Scientist: The target is a type II toxin-antitoxin system RelE/ParE family toxin from Pseudorhizobium: MAPRPILFSRLARHDLMNIWEWVATTSGDARASLVLSAIERGIFRLKDYPYLGPAKPEIAADARMLVVQRWLVLYTASDADIRIVRVVDGALDQDIIEWTTDFP

The starting nanobody, numbered sequentially, is: EVQLQASGGGLVQAGGSLRLSCAASGSDADFLYMAWYRQSPGKERELVAKSTRRSTTYADSVKGRFTISNDAAKNTVDLQMNSLKPEDTAVYYCNANAIPFTAETFSTQNVWGQGTQVTVSS

A model of the two together, with the target as the first chain:
Amino acid sequence: MAPRPILFSRLARHDLMNIWEWVATTSGDARASLVLSAIERGIFRLKDYPYLGPAKPEIAADARMLVVQRWLVLYTASDADIRIVRVVDGALDQDIIEWTTDFP
Amino acid sequence: EVQLQASGGGLVQAGGSLRLSCAASGSDADFLYMAWYRQSPGKERELVAKSTRRSTTYADSVKGRFTISNDAAKNTVDLQMNSLKPEDTAVYYCNANAIPFTAETFSTQNVWGQGTQVTVSS
Repeated sequence: MAPRPILFSRLARHDLMNIWEWVATTSGDARASLVLSAIERGIFRLKDYPYLGPAKPEIAADARMLVVQRWLVLYTASDADIRIVRVVDGALDQDIIEWTTDFP
Repeated sequence: EVQLQASGGGLVQAGGSLRLSCAASGSDADFLYMAWYRQSPGKERELVAKSTRRSTTYADSVKGRFTISNDAAKNTVDLQMNSLKPEDTAVYYCNANAIPFTAETFSTQNVWGQGTQVTVSS
């Protein structure tokens, strides 16, 4: 069975770009790229283990959350695909996280 | 995979102007930054101008003379070079750091275009 594609919402793409920029400003480009690589490794485990992140219906009906170091990966999984909705700092109040269905 | 194509170099008299263009093509990607570097013979490649999503940075030697700008309609990053000096003679390279957002990776890619020669005569 071919692995499910991983898709990124427009907000998740902005989240990842913002993470890179924040780390780059504080610790340099090389460190920022390492942080993204770590997030990538965590997210790509979902290809083999799509339900690894527990369900979070309080965020959205089909939401799941995977913790990668300090980052929270909010996603959905189905037979068709894995949809990365947000990637946010674990220190954020989860009640303020905007959920989106806007995928390119 | 992201590819960069630099163009616009040439021969110009001191005091003249040139506009370099860097076109991005290939995979769908979001750019963290785009930049222009230059290299004179026997010297290391040096940053000329860098455009991030939030800011622009210039080498001290080109401030006030060079302007980096984005053209979203053409998907290019341009370098307008005014008041050119013989010291500006170099091969100019465009560079980008991008996130490809593919099924196989979203690790950053740092890519370089081929150089374009700028020669400023006295």

Colleague: Every structure and binding outcome here comes from a model, and none is measured.

Scientist: Judge the F31V/T105V candidate: does binding to the target drop?

Colleague: Yes, it is predicted to drop. In CDR1, position 31 only grazes target Met17 either way. In CDR3, valine lacks the hydroxyl of Thr105 and loses the hydrogen bond to target Glu40, which may contribute.

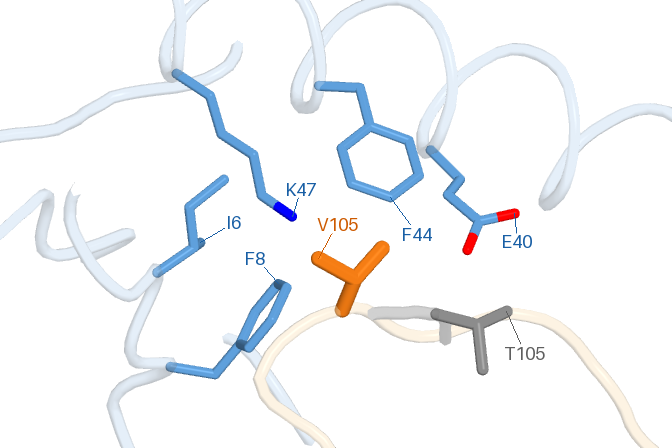
T105V near target Glu40 and Phe44, with the old side chain gray, the new one orange and target residues blue. These views use one predicted model apiece and draw its polar contacts as dashes; the description keeps to bonds found in a majority of the models.

Scientist: Is R53H/T102I/F106N worth pursuing?

Colleague: No, predicted binding is far worse, and the pose shifts. In CDR3, Phe106 lies against a largely hydrophobic target patch including Phe8, Leu16 and Phe44; small, polar asparagine makes no lasting contact. In CDR2, His53 loses arginine's salt bridge to target Glu21. Ile102's new contact with target Phe8 apparently cannot compensate.

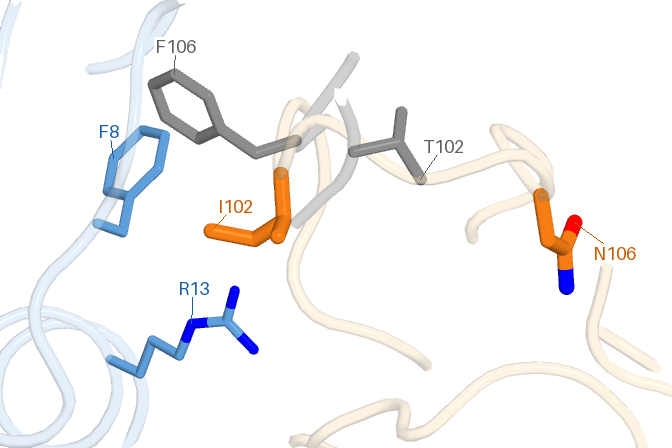
F106N/T102I near target Phe8 and Arg13, with the old binder overlaid on the new pose.

Scientist: Could R53Q/N97L weaken the interaction?

Colleague: Unlikely; the prediction is stronger binding, making this the best design so far. In CDR3, Leu97 rests against target Trp20, which asparagine hardly reaches, and a nonpolar side chain suits that ring. Gln53 trades the salt bridge for a backbone hydrogen bond with target Glu21, which binder Thr52 now also hydrogen-bonds. Either substitution could be responsible.

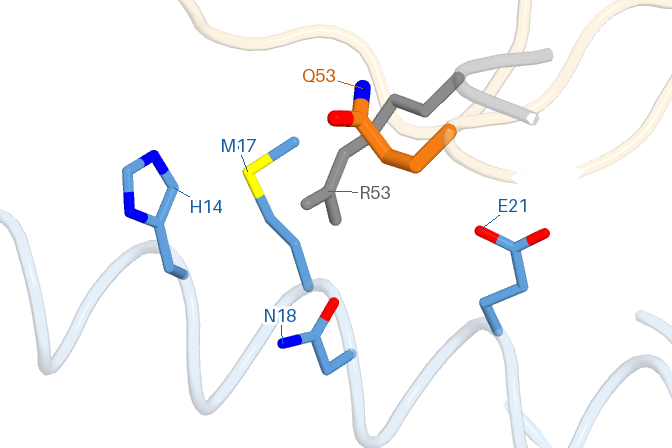
R53Q beside target Met17, Asn18 and Glu21.

Scientist: Would R54K be a gain or a loss?

Colleague: Neither, as modelled, so Arg54 stays. Lysine keeps this CDR2 position's packing and backbone hydrogen bond with target Glu21. The lost hydrogen bond to target Asn18 seems dispensable.

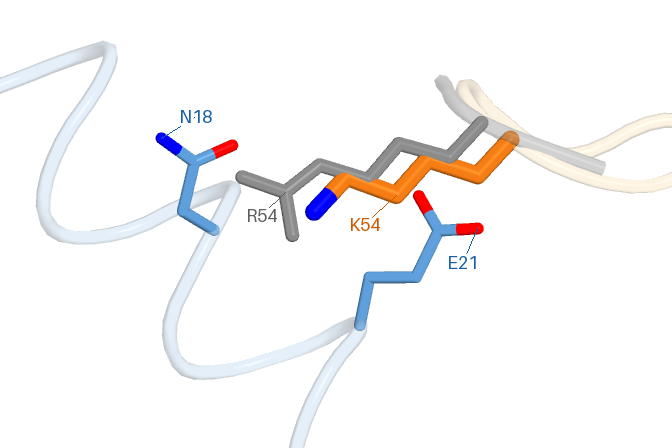
R54K beside target Asn18 and Glu21.

Scientist: Would you expect T108L to bind less well than the best design so far?

Colleague: No, better binding is expected, and it carries forward. In CDR3, Thr108 hydrogen-bonds to target Ser33, whereas leucine nestles against both Ser33 and Leu36 on that helix, probably burying more nonpolar surface. Binder Ala103 also gains a backbone-to-backbone hydrogen bond with target Ile6.

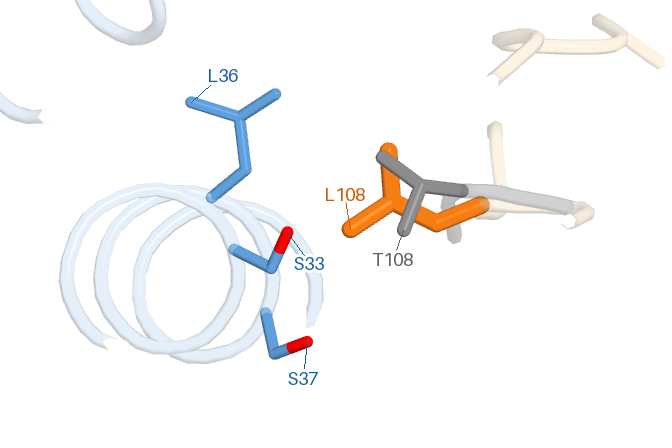
T108L beside target Ser33, Leu36 and Ser37.

Scientist: Suppose A103L were present. Would this be a poorer binder?

Colleague: No, it is predicted to be about as good, so Ala103 stays. This CDR3 residue bonds to target Ile6 through its backbone, which leucine preserves. Extra contact with target Pro5 brings no clear benefit.

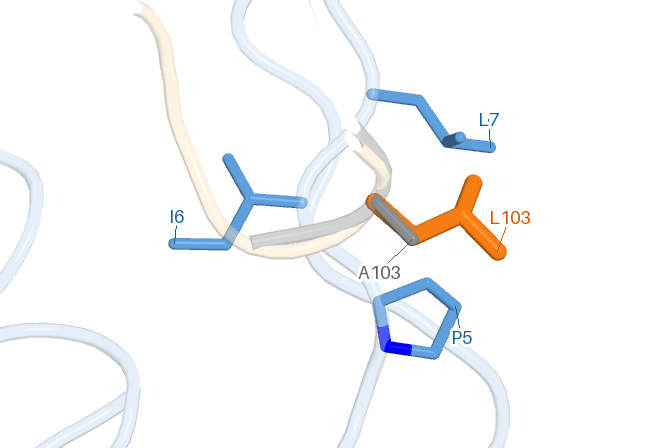
A103L beside target Pro5, Ile6 and Leu7.

Scientist: Judge T52M/R54K/S55E: does binding drop?

Colleague: No, computed binding holds steady, and the candidate is set aside. In CDR2, Met52 exchanges a hydrogen bond to target Glu21 for packing against Trp20 and Glu21. Lys54 lets go of target Asn18, while Glu55 reaches target Thr25 and forms a backbone hydrogen bond with Glu21. Gains and losses may cancel.

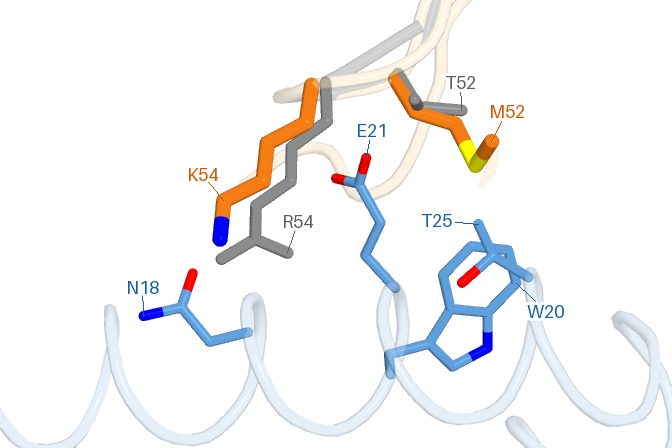
R54K/T52M near target Asn18, Trp20, Glu21 and Thr25.

Scientist: Is Q53R/F101D/T102F worth pursuing?

Colleague: No, it is predicted to bind far worse. Arg53 restores its salt bridge to target Glu21, but in CDR3, Asp101 abandons phenylalanine's contacts with target Phe8, Arg13 and Leu16. Phe102 takes them over, yet binder Asp28 and Asp30 lose their salt bridges to Arg13. Moving the ring along the loop may disturb its neighbours.

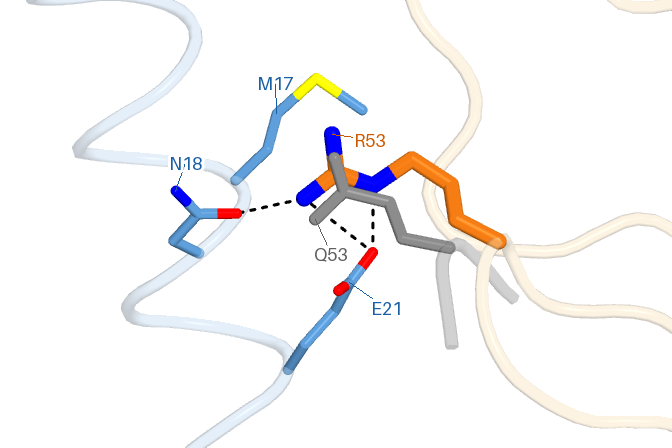
Q53R beside target Met17, Asn18 and Glu21.

Scientist: Could D28N/T105W/F106I weaken the interaction?

Colleague: Yes, the model has it far weaker. In CDR1, neutral Asn28 loses the salt bridge to target Arg13. Ile106 makes a backbone hydrogen bond with target Glu40 but gives up the ring's packing against Phe8, Leu16 and Leu36. Trp105 reaches target Phe8 but drops threonine's bond to Glu40. Any of these losses could matter.

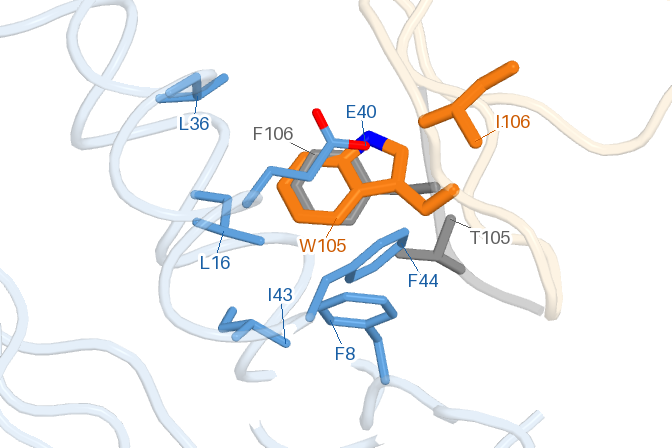
F106I/T105W near target Phe8, Leu16, Glu40 and Phe44, with the old binder overlaid on the new pose.

Scientist: Would R54K/F101Y/E104R be a gain or a loss?

Colleague: Neither in the prediction, so none is kept. Tyr101 preserves the aromatic contacts with target Phe8, Arg13 and Leu16, and Lys54 behaves as before. In CDR3, Glu104 lies against target Lys47; arginine touches target Pro3 but puts a like charge near that lysine, with no evident net cost.

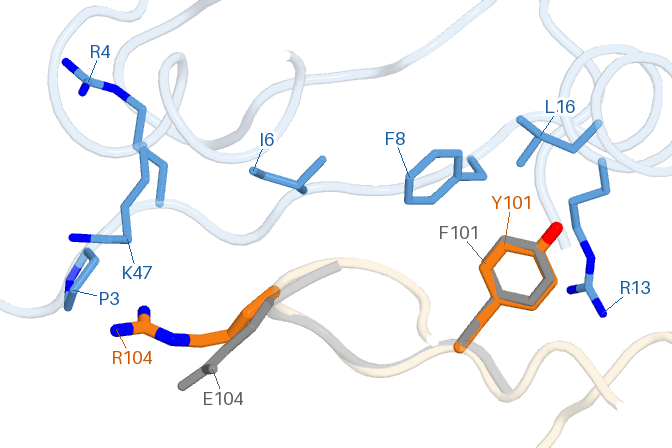
F101Y/E104R near target Pro3, Phe8, Arg13, Leu16 and Lys47.

Scientist: Would you expect D28R/F31G/I99S to bind less well than the best design so far?

Colleague: Yes, far weaker binding is expected, and the model cannot place the binder reliably. Arg28 replaces the salt-bridge partner of target Arg13 with a like charge, plausibly causing repulsion. Gly31 and, in CDR3, Ser99 remove hydrophobic side chains that only skim the target but may support the loops.

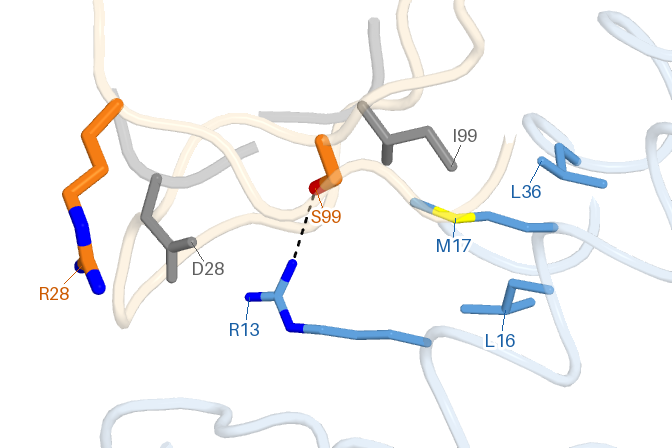
I99S/D28R near target Arg13, Leu16, Met17 and Leu36.

Scientist: Suppose A29S were present. Would this be a poorer binder?

Colleague: No, predicted binding is about the same, and Ala29 stays. This CDR1 alanine merely brushes target Arg13 and serine makes no stable contact, so little seems at stake.

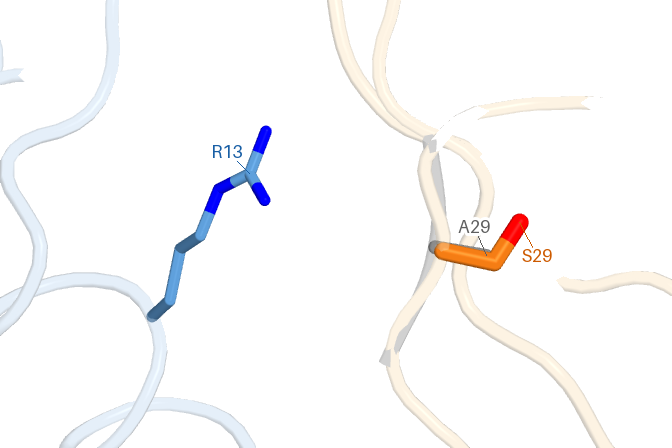
A29S near target Arg13.

Scientist: Judge L32S: does binding drop?

Colleague: Yes, it drops sharply in the prediction, leaving no trustworthy pose. In CDR1, Leu32 sits against target Met17 and Trp20. Serine is probably too small and polar to cover that hydrophobic helix face.

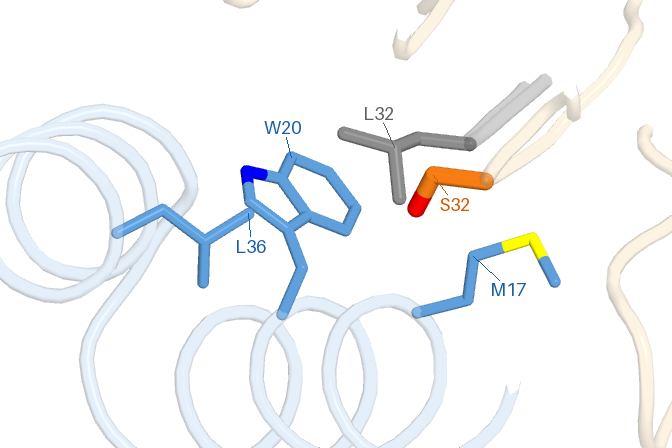
L32S near target Met17, Trp20 and Leu36.

Scientist: Is L108V worth pursuing?

Colleague: No, modelled binding is far worse. Valine still touches target Leu36 but not Ser33, and binder residues 53 and 54 lose hydrogen bonds to the target. The shorter side chain may change how the binder sits, though the local contacts hardly explain so large a fall.

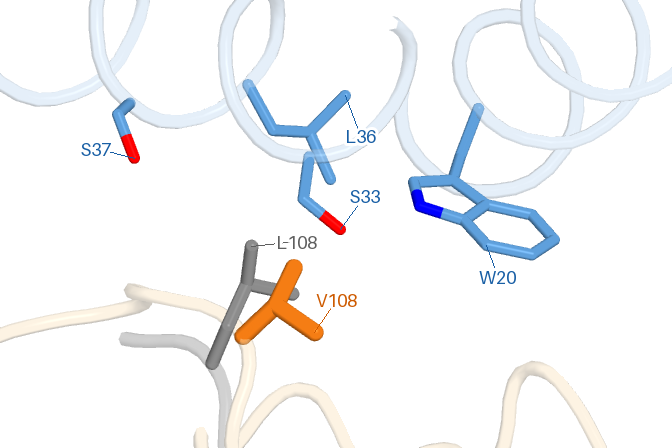
L108V near target Trp20, Ser33 and Leu36.

Scientist: Could R54M weaken the interaction?

Colleague: Unlikely; predicted binding stays similar, and Arg54 remains. Like lysine, methionine loses the bond to target Asn18 but keeps the packing and backbone hydrogen bond with Glu21. Positive charge appears unnecessary here.

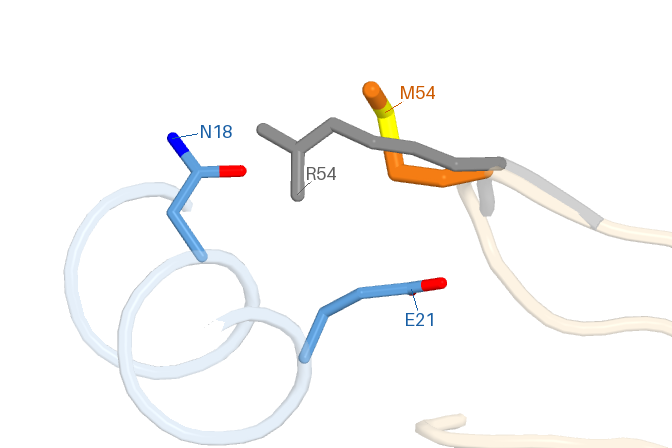
R54M beside target Asn18 and Glu21.

Scientist: Would P100V/F101Y/T105G be a gain or a loss?

Colleague: A predicted gain, and it becomes the best design so far. Position 100 has no firm target contact either way. Tyr101 keeps target Phe8 and Arg13, while binder Ile99 picks up target Leu16. Gly105 gives up threonine's contacts with target Glu40 and Phe44. Removing proline and adding glycine may let CDR3 settle differently, but the contacts credit no single substitution.

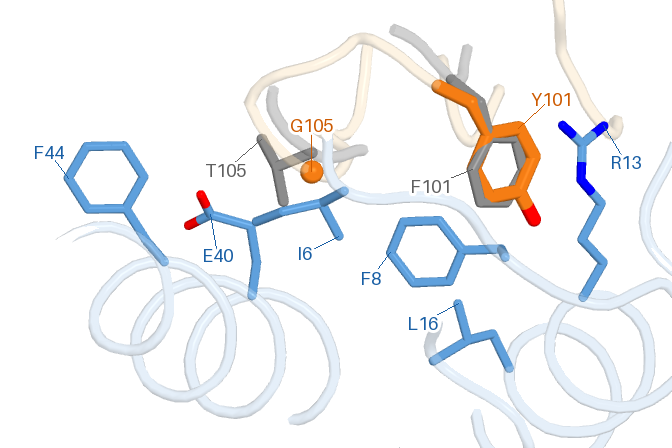
F101Y/T105G near target Phe8, Arg13, Leu16, Glu40 and Phe44.

Scientist: Would you expect D30N/G105A/L108I to bind less well than the best design so far?

Colleague: No, comparable binding is expected, so none is adopted. In CDR1, Asn30 touches target Met17 as aspartate does. Ala105 adds contact with target Ile6, Phe8 and Glu40. Ile108 holds target Leu36 but loses Ser33, as valine does, suggesting that side-chain size matters more than that particular contact.

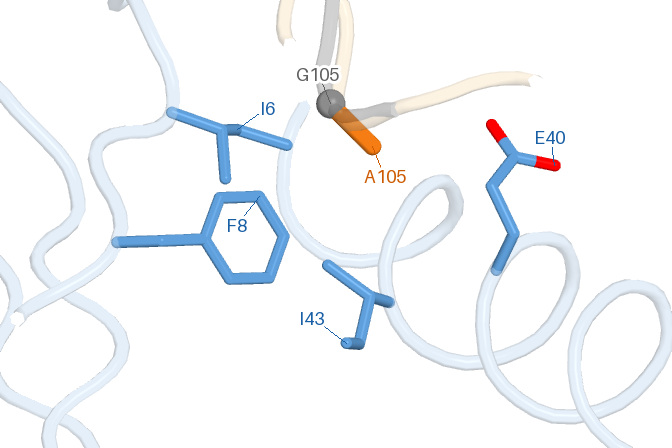
G105A near target Ile6, Phe8, Glu40 and Ile43.

Scientist: Suppose L32I were present. Would this be a poorer binder?

Colleague: Yes, it is predicted to be poorer, so Leu32 stays. Isoleucine keeps target Trp20 but loses Met17, and binder Glu104 loses its salt bridge to target Lys47. Isoleucine branches nearer the backbone, so shape probably matters alongside hydrophobicity.

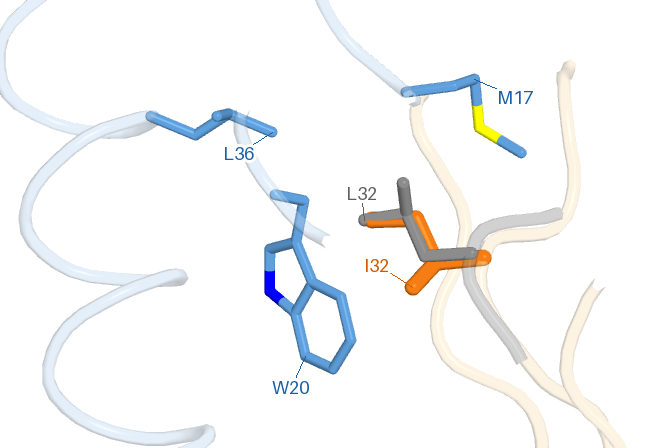
L32I near target Met17, Trp20 and Leu36.

Scientist: Which design is best overall?

Colleague: The one carrying R53Q/N97L/P100V/F101Y/T105G/T108L, predicted to bind far better than the start, with a confidently modelled interface: EVQLQASGGGLVQAGGSLRLSCAASGSDADFLYMAWYRQSPGKERELVAKSTQRSTTYADSVKGRFTISNDAAKNTVDLQMNSLKPEDTAVYYCNALAIVYTAEGFSLQNVWGQGTQVTVSS

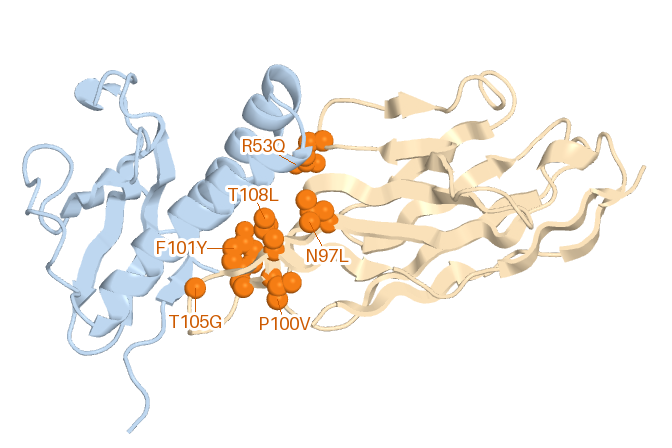
The final complex, with the target pale blue, the binder pale orange and side chains that differ from the start as orange spheres.

Scientist: What does this target want from a binder?

Colleague: The predictions favor well-fitted hydrophobic side chains along its helices. The clearest cases are binder Leu32 against target Met17 and Trp20, and Leu108 against target Ser33 and Leu36. Evidence from combined substitutions also favors leucine at 97 against target Trp20, an aromatic ring at 101 against target Phe8 and Arg13, phenylalanine at 106 against target Phe8, Leu16 and Leu36, and aspartate at 28 opposite target Arg13.

Binder positions 29, 54 and 103 tolerate the substitutions tried, the latter two keeping their backbone hydrogen bonds, and 105 can be small. The predictions argue against serine or isoleucine at 32 and valine at 108 and, less directly, against losing the rings at 101 and 106 or the negative charge at 28.